A tryptophan in a short helix, with acidic residues and prolines nearby, marked the site on this target, a DUF317 domain-containing protein from Streptacidiphilus. The binder was a nanobody, and both chains are numbered sequentially.

Target sequence: MLTDHEATAVLDLITRRGWAVVATPDGNVHGTSPDGRIYLAWLPEDPSAWSRGIIWDLHVRPEHGPGWRQEFGPDTPSTAVAAFLAALLAPVA

Starting nanobody: QVQLVESGGGLVQAEGSLRLSCLVSGDTFSNLRLGWYRQAPGKQREFVARISKSGITSYADSVRGRFTISKDNSKKTLYLQMGSLQPEDTAVYYCRLLSGPRYWGQGTQVTVSS

Modelled complex:
Amino acid sequence: MLTDHEATAVLDLITRRGWAVVATPDGNVHGTSPDGRIYLAWLPEDPSAWSRGIIWDLHVRPEHGPGWRQEFGPDTPSTAVAAFLAALLAPVA
Amino acid sequence: QVQLVESGGGLVQAEGSLRLSCLVSGDTFSNLRLGWYRQAPGKQREFVARISKSGITSYADSVRGRFTISKDNSKKTLYLQMGSLQPEDTAVYYCRLLSGPRYWGQGTQVTVSS
């Protein structure tokens, strides 16, 4: 199921960062960062997400400022999603 | 490795029907997310329809209600049933892998005459 490599770059990243990850029986995956500030869903089998053209749903509650979200569609490479997330998680220099 | 081969294109009169096929060779077909795209002369390639591993479908507004995407896991084949065809549907139709390396097929020409 997750062996198709589509989400691997993203899911490996959050697993290495210690996120809480839950896979639902229908094949969707939900992750929450350890500090609870970032939620990420991979929704390859969610009818509502597909009707909106979305496969990734990212919610961010930064320490300062308003929360925001970012969505990605099925045409977005998962490596690009991983790069976006990696940049978001990078330590402040 | 996955290869995608489209077939079923041709010349058809307006209001006619065609069924496109895409044979997918390689590993497990049922794990793949797949789609149909098209490119009309002088235009960018555009989304037509997509199907998830479990069979959840999505369509471009311009084809909703006229086209049906489906797949047959045992035959490793993706289908696009096109009905009520209009000259504006004239394009090269491409099968696309939406998982992994995002391969395209080589395309099949659909020409709809008025």

Computation, not experiment, supplied every structure and every verdict on whether binding rose, fell or held steady. Each round made replacements in the parent sequence, meaning the best nanobody so far.

At the start, the nanobody's Arg33, Arg50, Ser52, Ile56 and Ser58 surrounded the target's Trp50. Its CDR2 loop hydrogen-bonded to target Glu45, while its arginines formed salt bridges with target Glu6 and Asp75.

The first round changed arginine 50 to tryptophan and serine 54 to lysine, both in CDR2, and was predicted to diminish binding. Arg50 had lain against the target's Trp50 and Pro74 and paired with its Asp75, a salt bridge tryptophan cannot make. Ser54 had hydrogen-bonded to target Glu45. The variant had no reliable binding mode, and either loss could have contributed.

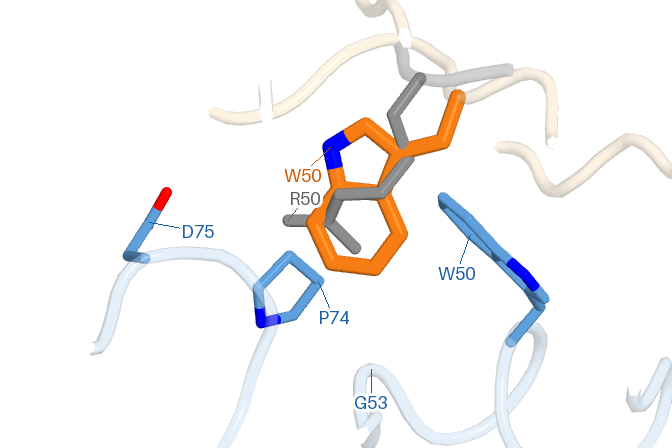
Arginine 50 to tryptophan near target Trp50, Pro74 and Asp75, with the old side chain gray, the new one orange and target residues blue. Only one of the repeated predictions is pictured each time, with dashes for its possible hydrogen bonds; the text follows the consensus of the predictions, so the two can differ.

Changing isoleucine 51 to proline, serine 54 to tyrosine and arginine 102 to leucine also ranked lower. Ile51 had only grazed the target, but Arg102 in CDR3 had bridged to target Glu6 and hydrogen-bonded to the backbone of Pro74 and Thr76. Leucine can do neither, though with no dependable model the cause stayed uncertain.

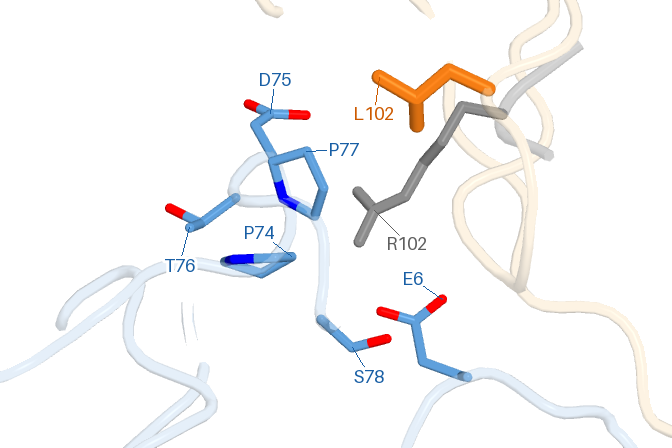
Arginine 102 to leucine, overlaid on the parent's pose near target Glu6, Pro74 and Thr76.

Next came asparagine 31 to serine, leucine 98 to proline and proline 101 to leucine, together predicted to boost binding greatly. Pro98 settled against target Glu6, which Leu98 had only brushed, while positions 31 and 101 made no lasting contact. The salt bridges from nanobody Arg96 and Arg102 disappeared, so contacts explained little, although moving the proline may have reshaped CDR3 favorably. This became the parent sequence.

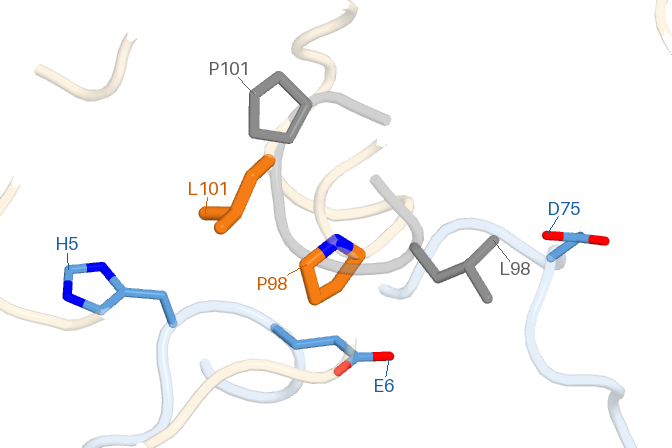
Leucine 98 to proline and proline 101 to leucine, with target His5, Glu6 and Asp75.

Serine 52 to asparagine, paired with glycine 100 to aspartate, ranked higher and was carried forward. Ser52 had hydrogen-bonded to target Glu45, whereas the longer amide reached the backbone of target Pro44 and rested against Glu45 and Trp50. Asp100 found no stable partner. The nanobody shifted, its Arg33 gaining a salt bridge to target Glu45 and its Ile56 a backbone hydrogen bond to target Trp50. Asn52 was the likelier contributor, but was not tested alone.

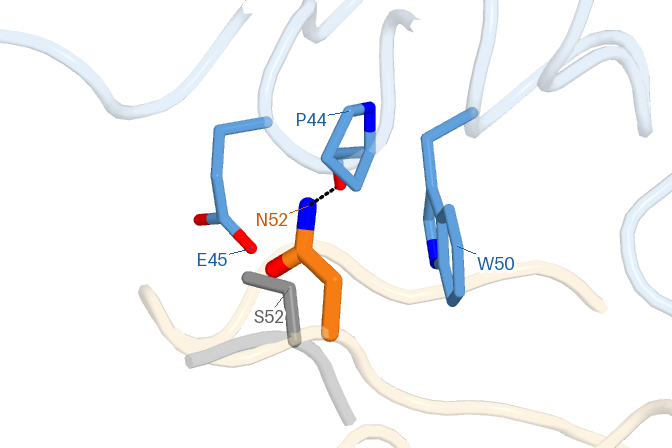
Serine 52 to asparagine beside target Pro44, Glu45 and Trp50.

A round of threonine 57 to alanine, proline 98 to alanine and serine 99 to glycine was predicted to be harmful. Position 57 remained peripheral. In the parent sequence, Pro98 had leaned on target Pro74, while Ser99 shared a backbone hydrogen bond with it and touched target Asp75. The smaller, more flexible replacements kept only glancing contact, suggesting a loosened CDR3.

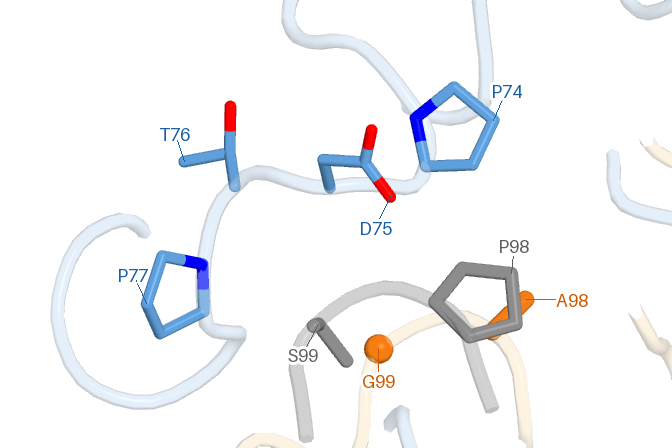
Serine 99 to glycine and proline 98 to alanine near target Pro74 and Asp75.

With arginine 50 to isoleucine and asparagine 52 to methionine, the design ranked far lower. Both new side chains touched target Trp50, but Ile50 gave up the salt bridge to target Asp75, and Met52 the hydrogen bond to target Pro44. The nanobody moved, and its framework Tyr37 lost Asp75 too. Hydrophobic contact apparently did not compensate, even with nanobody Arg96 regaining Asp75.

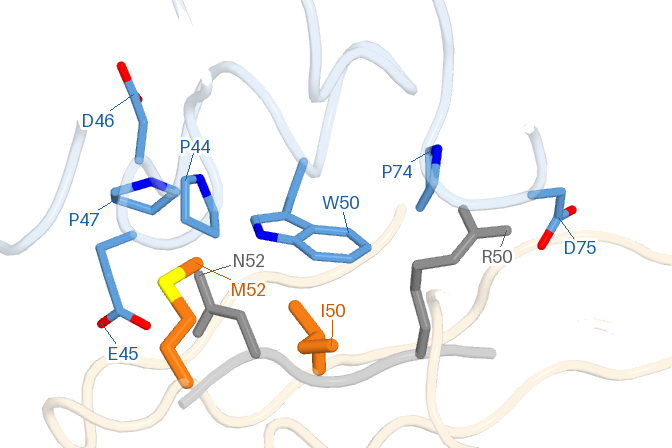
Asparagine 52 to methionine and arginine 50 to isoleucine, with target Pro44, Glu45, Trp50 and Asp75.

Isoleucine 51 to valine and lysine 53 to proline were together predicted to diminish binding sharply. No credible complex emerged. Ile51 had been marginal, but the backbone of Lys53 had hydrogen-bonded to target Glu45. Proline has no amide hydrogen to donate, which made it the stronger suspect.

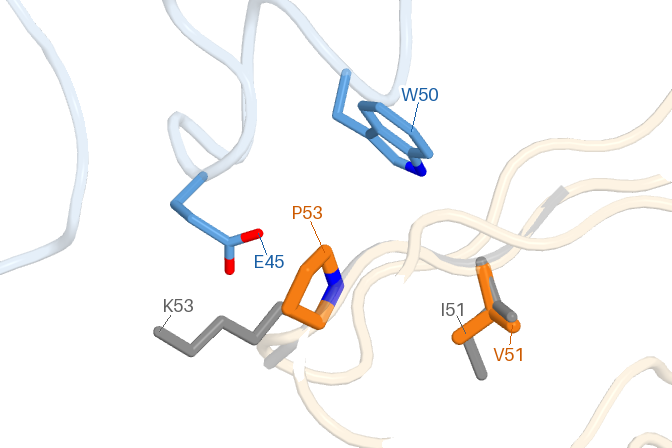
Lysine 53 to proline and isoleucine 51 to valine, overlaid on the parent's pose near target Glu45 and Trp50.

The combination of asparagine 52 to serine, isoleucine 56 to glycine and serine 99 to glycine ranked much lower. It shortened the side chain that reached target Pro44, removed the one covering target Pro47 and Trp50, and made CDR3 more flexible. The binding mode became uncertain, plausibly through these combined losses.

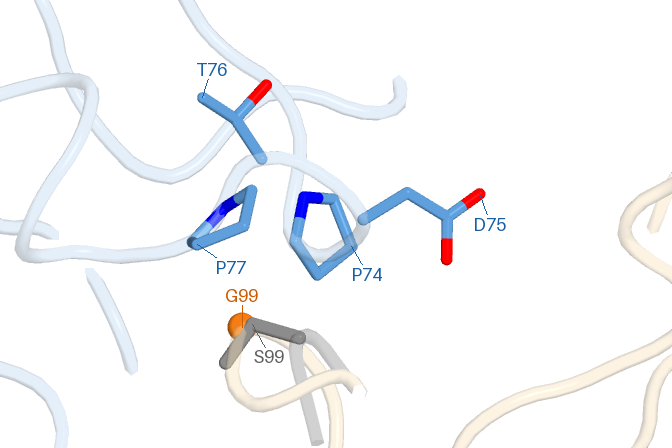
Serine 99 to glycine near target Pro74 and Asp75.

Arginine 33 to lysine in CDR1, with leucine 101 to phenylalanine, was predicted to be very harmful. Arg33 had bridged the target's Glu6 and Glu45 while lying against its Pro44 and Trp50, and Leu101 had touched target Pro77. Lysine keeps the charge but lacks arginine's flat, multiply hydrogen-bonding tip, a possible reason why no convincing pose was found.

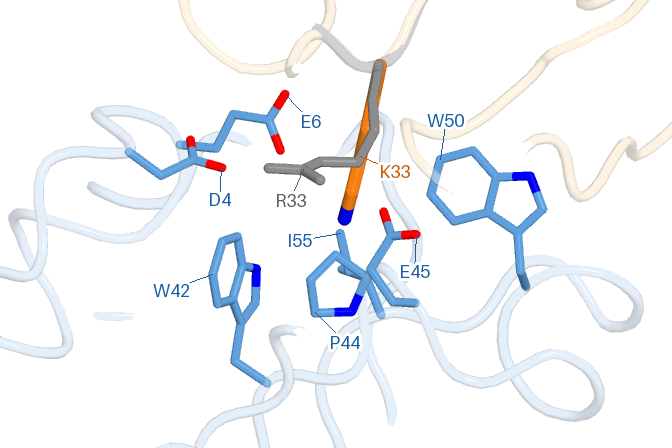
Arginine 33 to lysine, overlaid on the parent's pose among target Glu6, Pro44, Glu45 and Trp50.

Lysine 53 to arginine and leucine 97 to lysine left the ranking about level, and the parent sequence stayed. Arg53 preserved the backbone bond to target Glu45 and added a hydrogen bond to the backbone of target Asp26, without evident benefit. Position 97 stayed clear of the target.

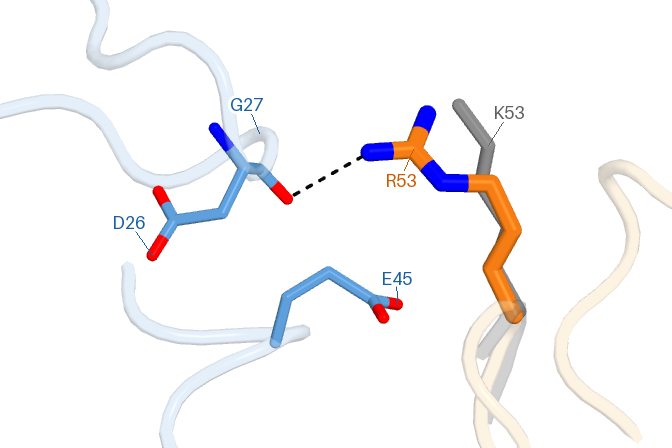
Lysine 53 to arginine beside target Asp26 and Glu45.

Leucine 97 to methionine and leucine 101 to phenylalanine were predicted to be harmless but brought no gain, and were not kept. Met97 made no persistent contact, and Phe101 met target Pro77 as leucine had. This tolerance pointed to Lys33 as the problem in the earlier round containing Phe101.

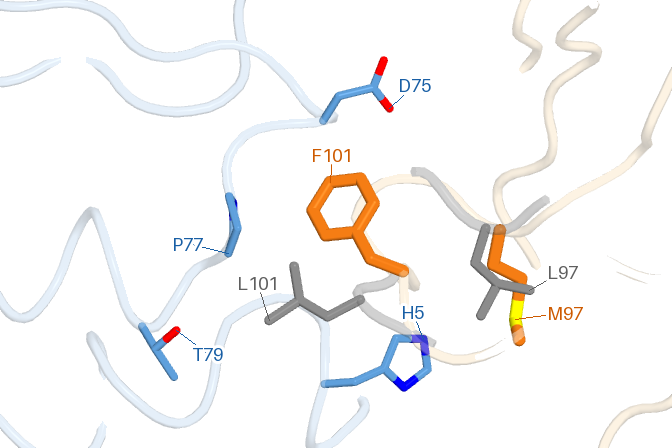
Leucine 101 to phenylalanine and leucine 97 to methionine, with target Asp75 and Pro77.

After arginine 33 to leucine and threonine 57 to valine, the design ranked far lower. It could not be placed reliably on the target. Thr57 had scarcely made contact, so the likelier cause was exchanging a positive charge between target glutamates for a short hydrocarbon.

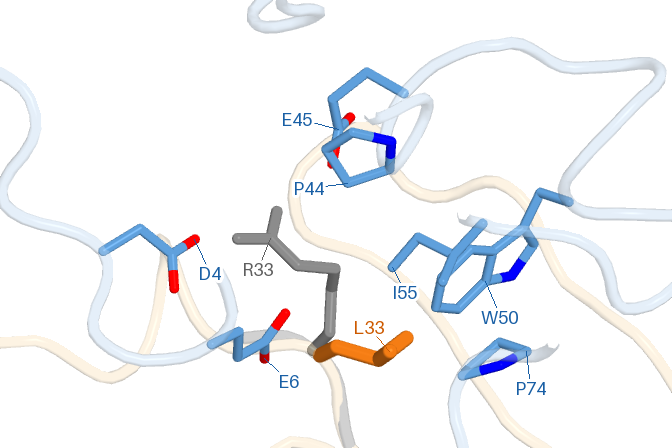
Arginine 33 to leucine, overlaid on the parent's pose near target Glu6, Glu45 and Trp50.

Asparagine 52 to leucine plus serine 54 to tyrosine was predicted to diminish binding severely. Leucine resembles asparagine in size, but its side chain cannot hydrogen-bond to target Pro44. Tyrosine would carry its hydroxyl far beyond where serine's had met target Glu45. Both explanations remained tentative without a trustworthy model.

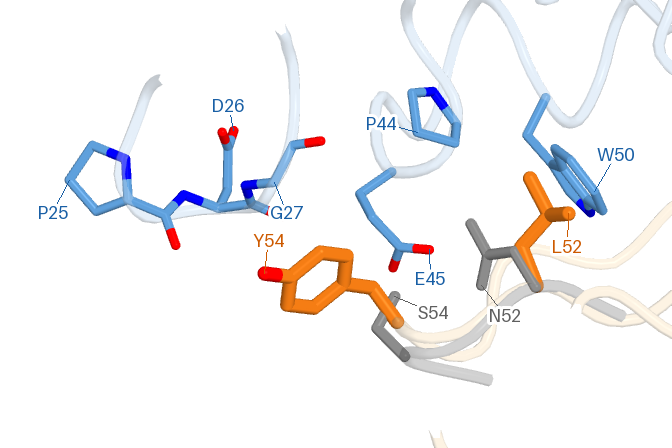
Asparagine 52 to leucine and serine 54 to tyrosine, overlaid on the parent's pose near target Pro44, Glu45 and Trp50.

A much lower ranking followed asparagine 52 to glycine, serine 54 to asparagine and serine 99 to threonine. These replacements disturbed CDR2's contacts with target Pro44 and Glu45 and added a branch beside target Pro74 and Asp75. No well-defined complex resulted, and their effects could not be separated.

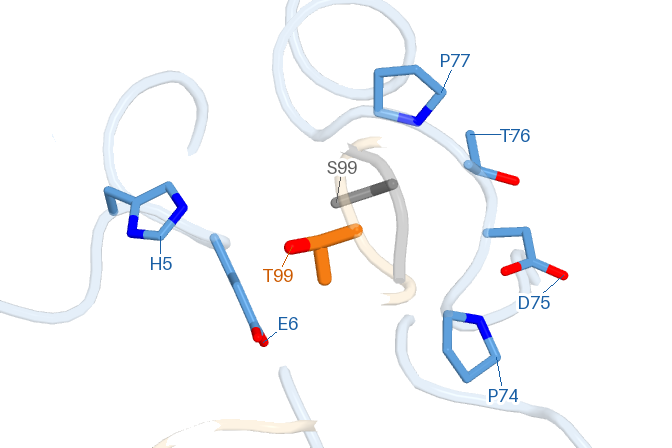
Serine 99 to threonine, overlaid on the parent's pose near target Pro74 and Asp75.

Proline 98 to leucine and serine 99 to asparagine were predicted to boost binding greatly, giving a new parent sequence. The restored Leu98 only skimmed the target. Position 99 left target Pro74 and Asp75 for the start of the target chain, where Asn99 hydrogen-bonded to Asp4 and paired backbone to backbone with His5 and Glu6. Nanobody Arg96 recovered its salt bridge to target Asp75, while Arg33 lost target Glu45 but touched Ile55. Removing proline may have freed CDR3 to take this position.

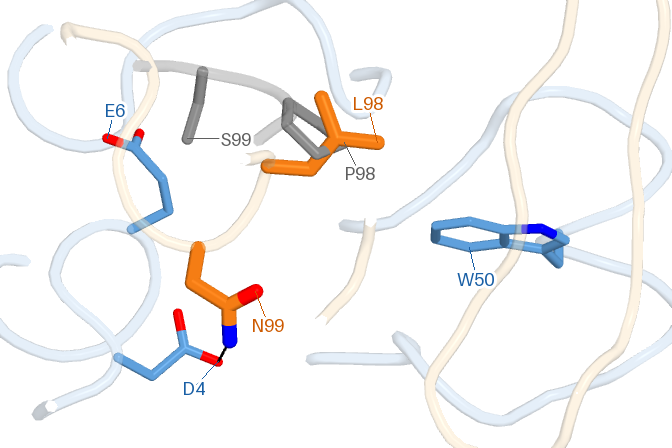
Serine 99 to asparagine and proline 98 to leucine, with the old binder overlaid on the new pose near target Asp4, Glu6 and Trp50.

Arginine 50 to tryptophan, this time with aspartate 100 to histidine, was predicted to be very harmful. Asp100 had touched target His5 but sat near the like-charged Glu6. Any relief of that repulsion was probably outweighed by losing Arg50's salt bridge to target Asp75, though no firm pose was available to check.

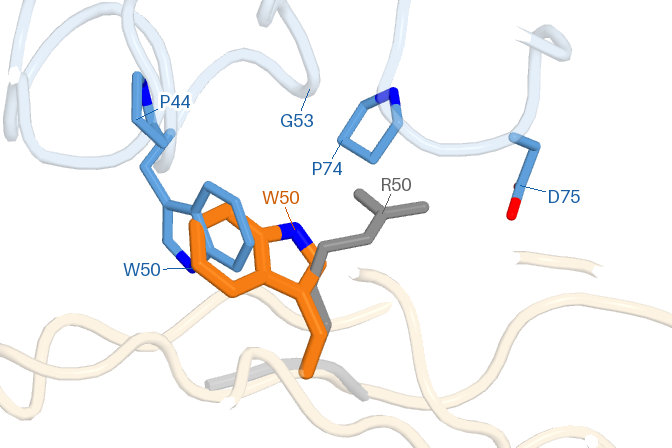
Arginine 50 to tryptophan, overlaid on the parent's pose near target Trp50, Pro74 and Asp75.

The best design was therefore the parent sequence carrying Ser31, Asn52, Asn99, Asp100 and Leu101. It ranked far higher than the starting nanobody, and its interface was modelled with confidence.

Best nanobody: QVQLVESGGGLVQAEGSLRLSCLVSGDTFSSLRLGWYRQAPGKQREFVARINKSGITSYADSVRGRFTISKDNSKKTLYLQMGSLQPEDTAVYYCRLLNDLRYWGQGTQVTVSS

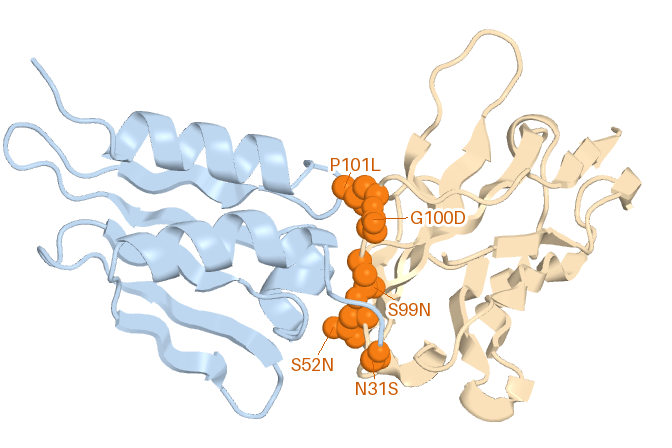
The whole final complex, with the target pale blue, the nanobody pale orange and side chains that differ from the start as orange spheres.

The predictions favored a binder that enclosed the target's Trp50 while satisfying the surrounding acids. Arginine suited nanobody positions 33 and 50, lying against that tryptophan and pairing with target Asp4 and Asp75, respectively. Nanobody Tyr37 and Arg96 also held Asp75, and the hydrophobic Ile56 covered target Pro47 and Trp50.

In CDR2, the preferred pattern was asparagine at 52 for the backbone of target Pro44, with lysine or arginine at 53 and a small serine at 54 for target Glu45. In CDR3, it was asparagine at 99, following leucine at 98, to engage target Asp4, His5 and Glu6. Positions 97 and 101 tolerated some variation.

The predictions argued against replacing Arg33 or Arg50, even with lysine at 33, and against hydrophobic residues at 52, larger ones at 54, proline at 53 and glycine at contact positions. Because replacements always came in groups, these preferences remained inferences from combinations.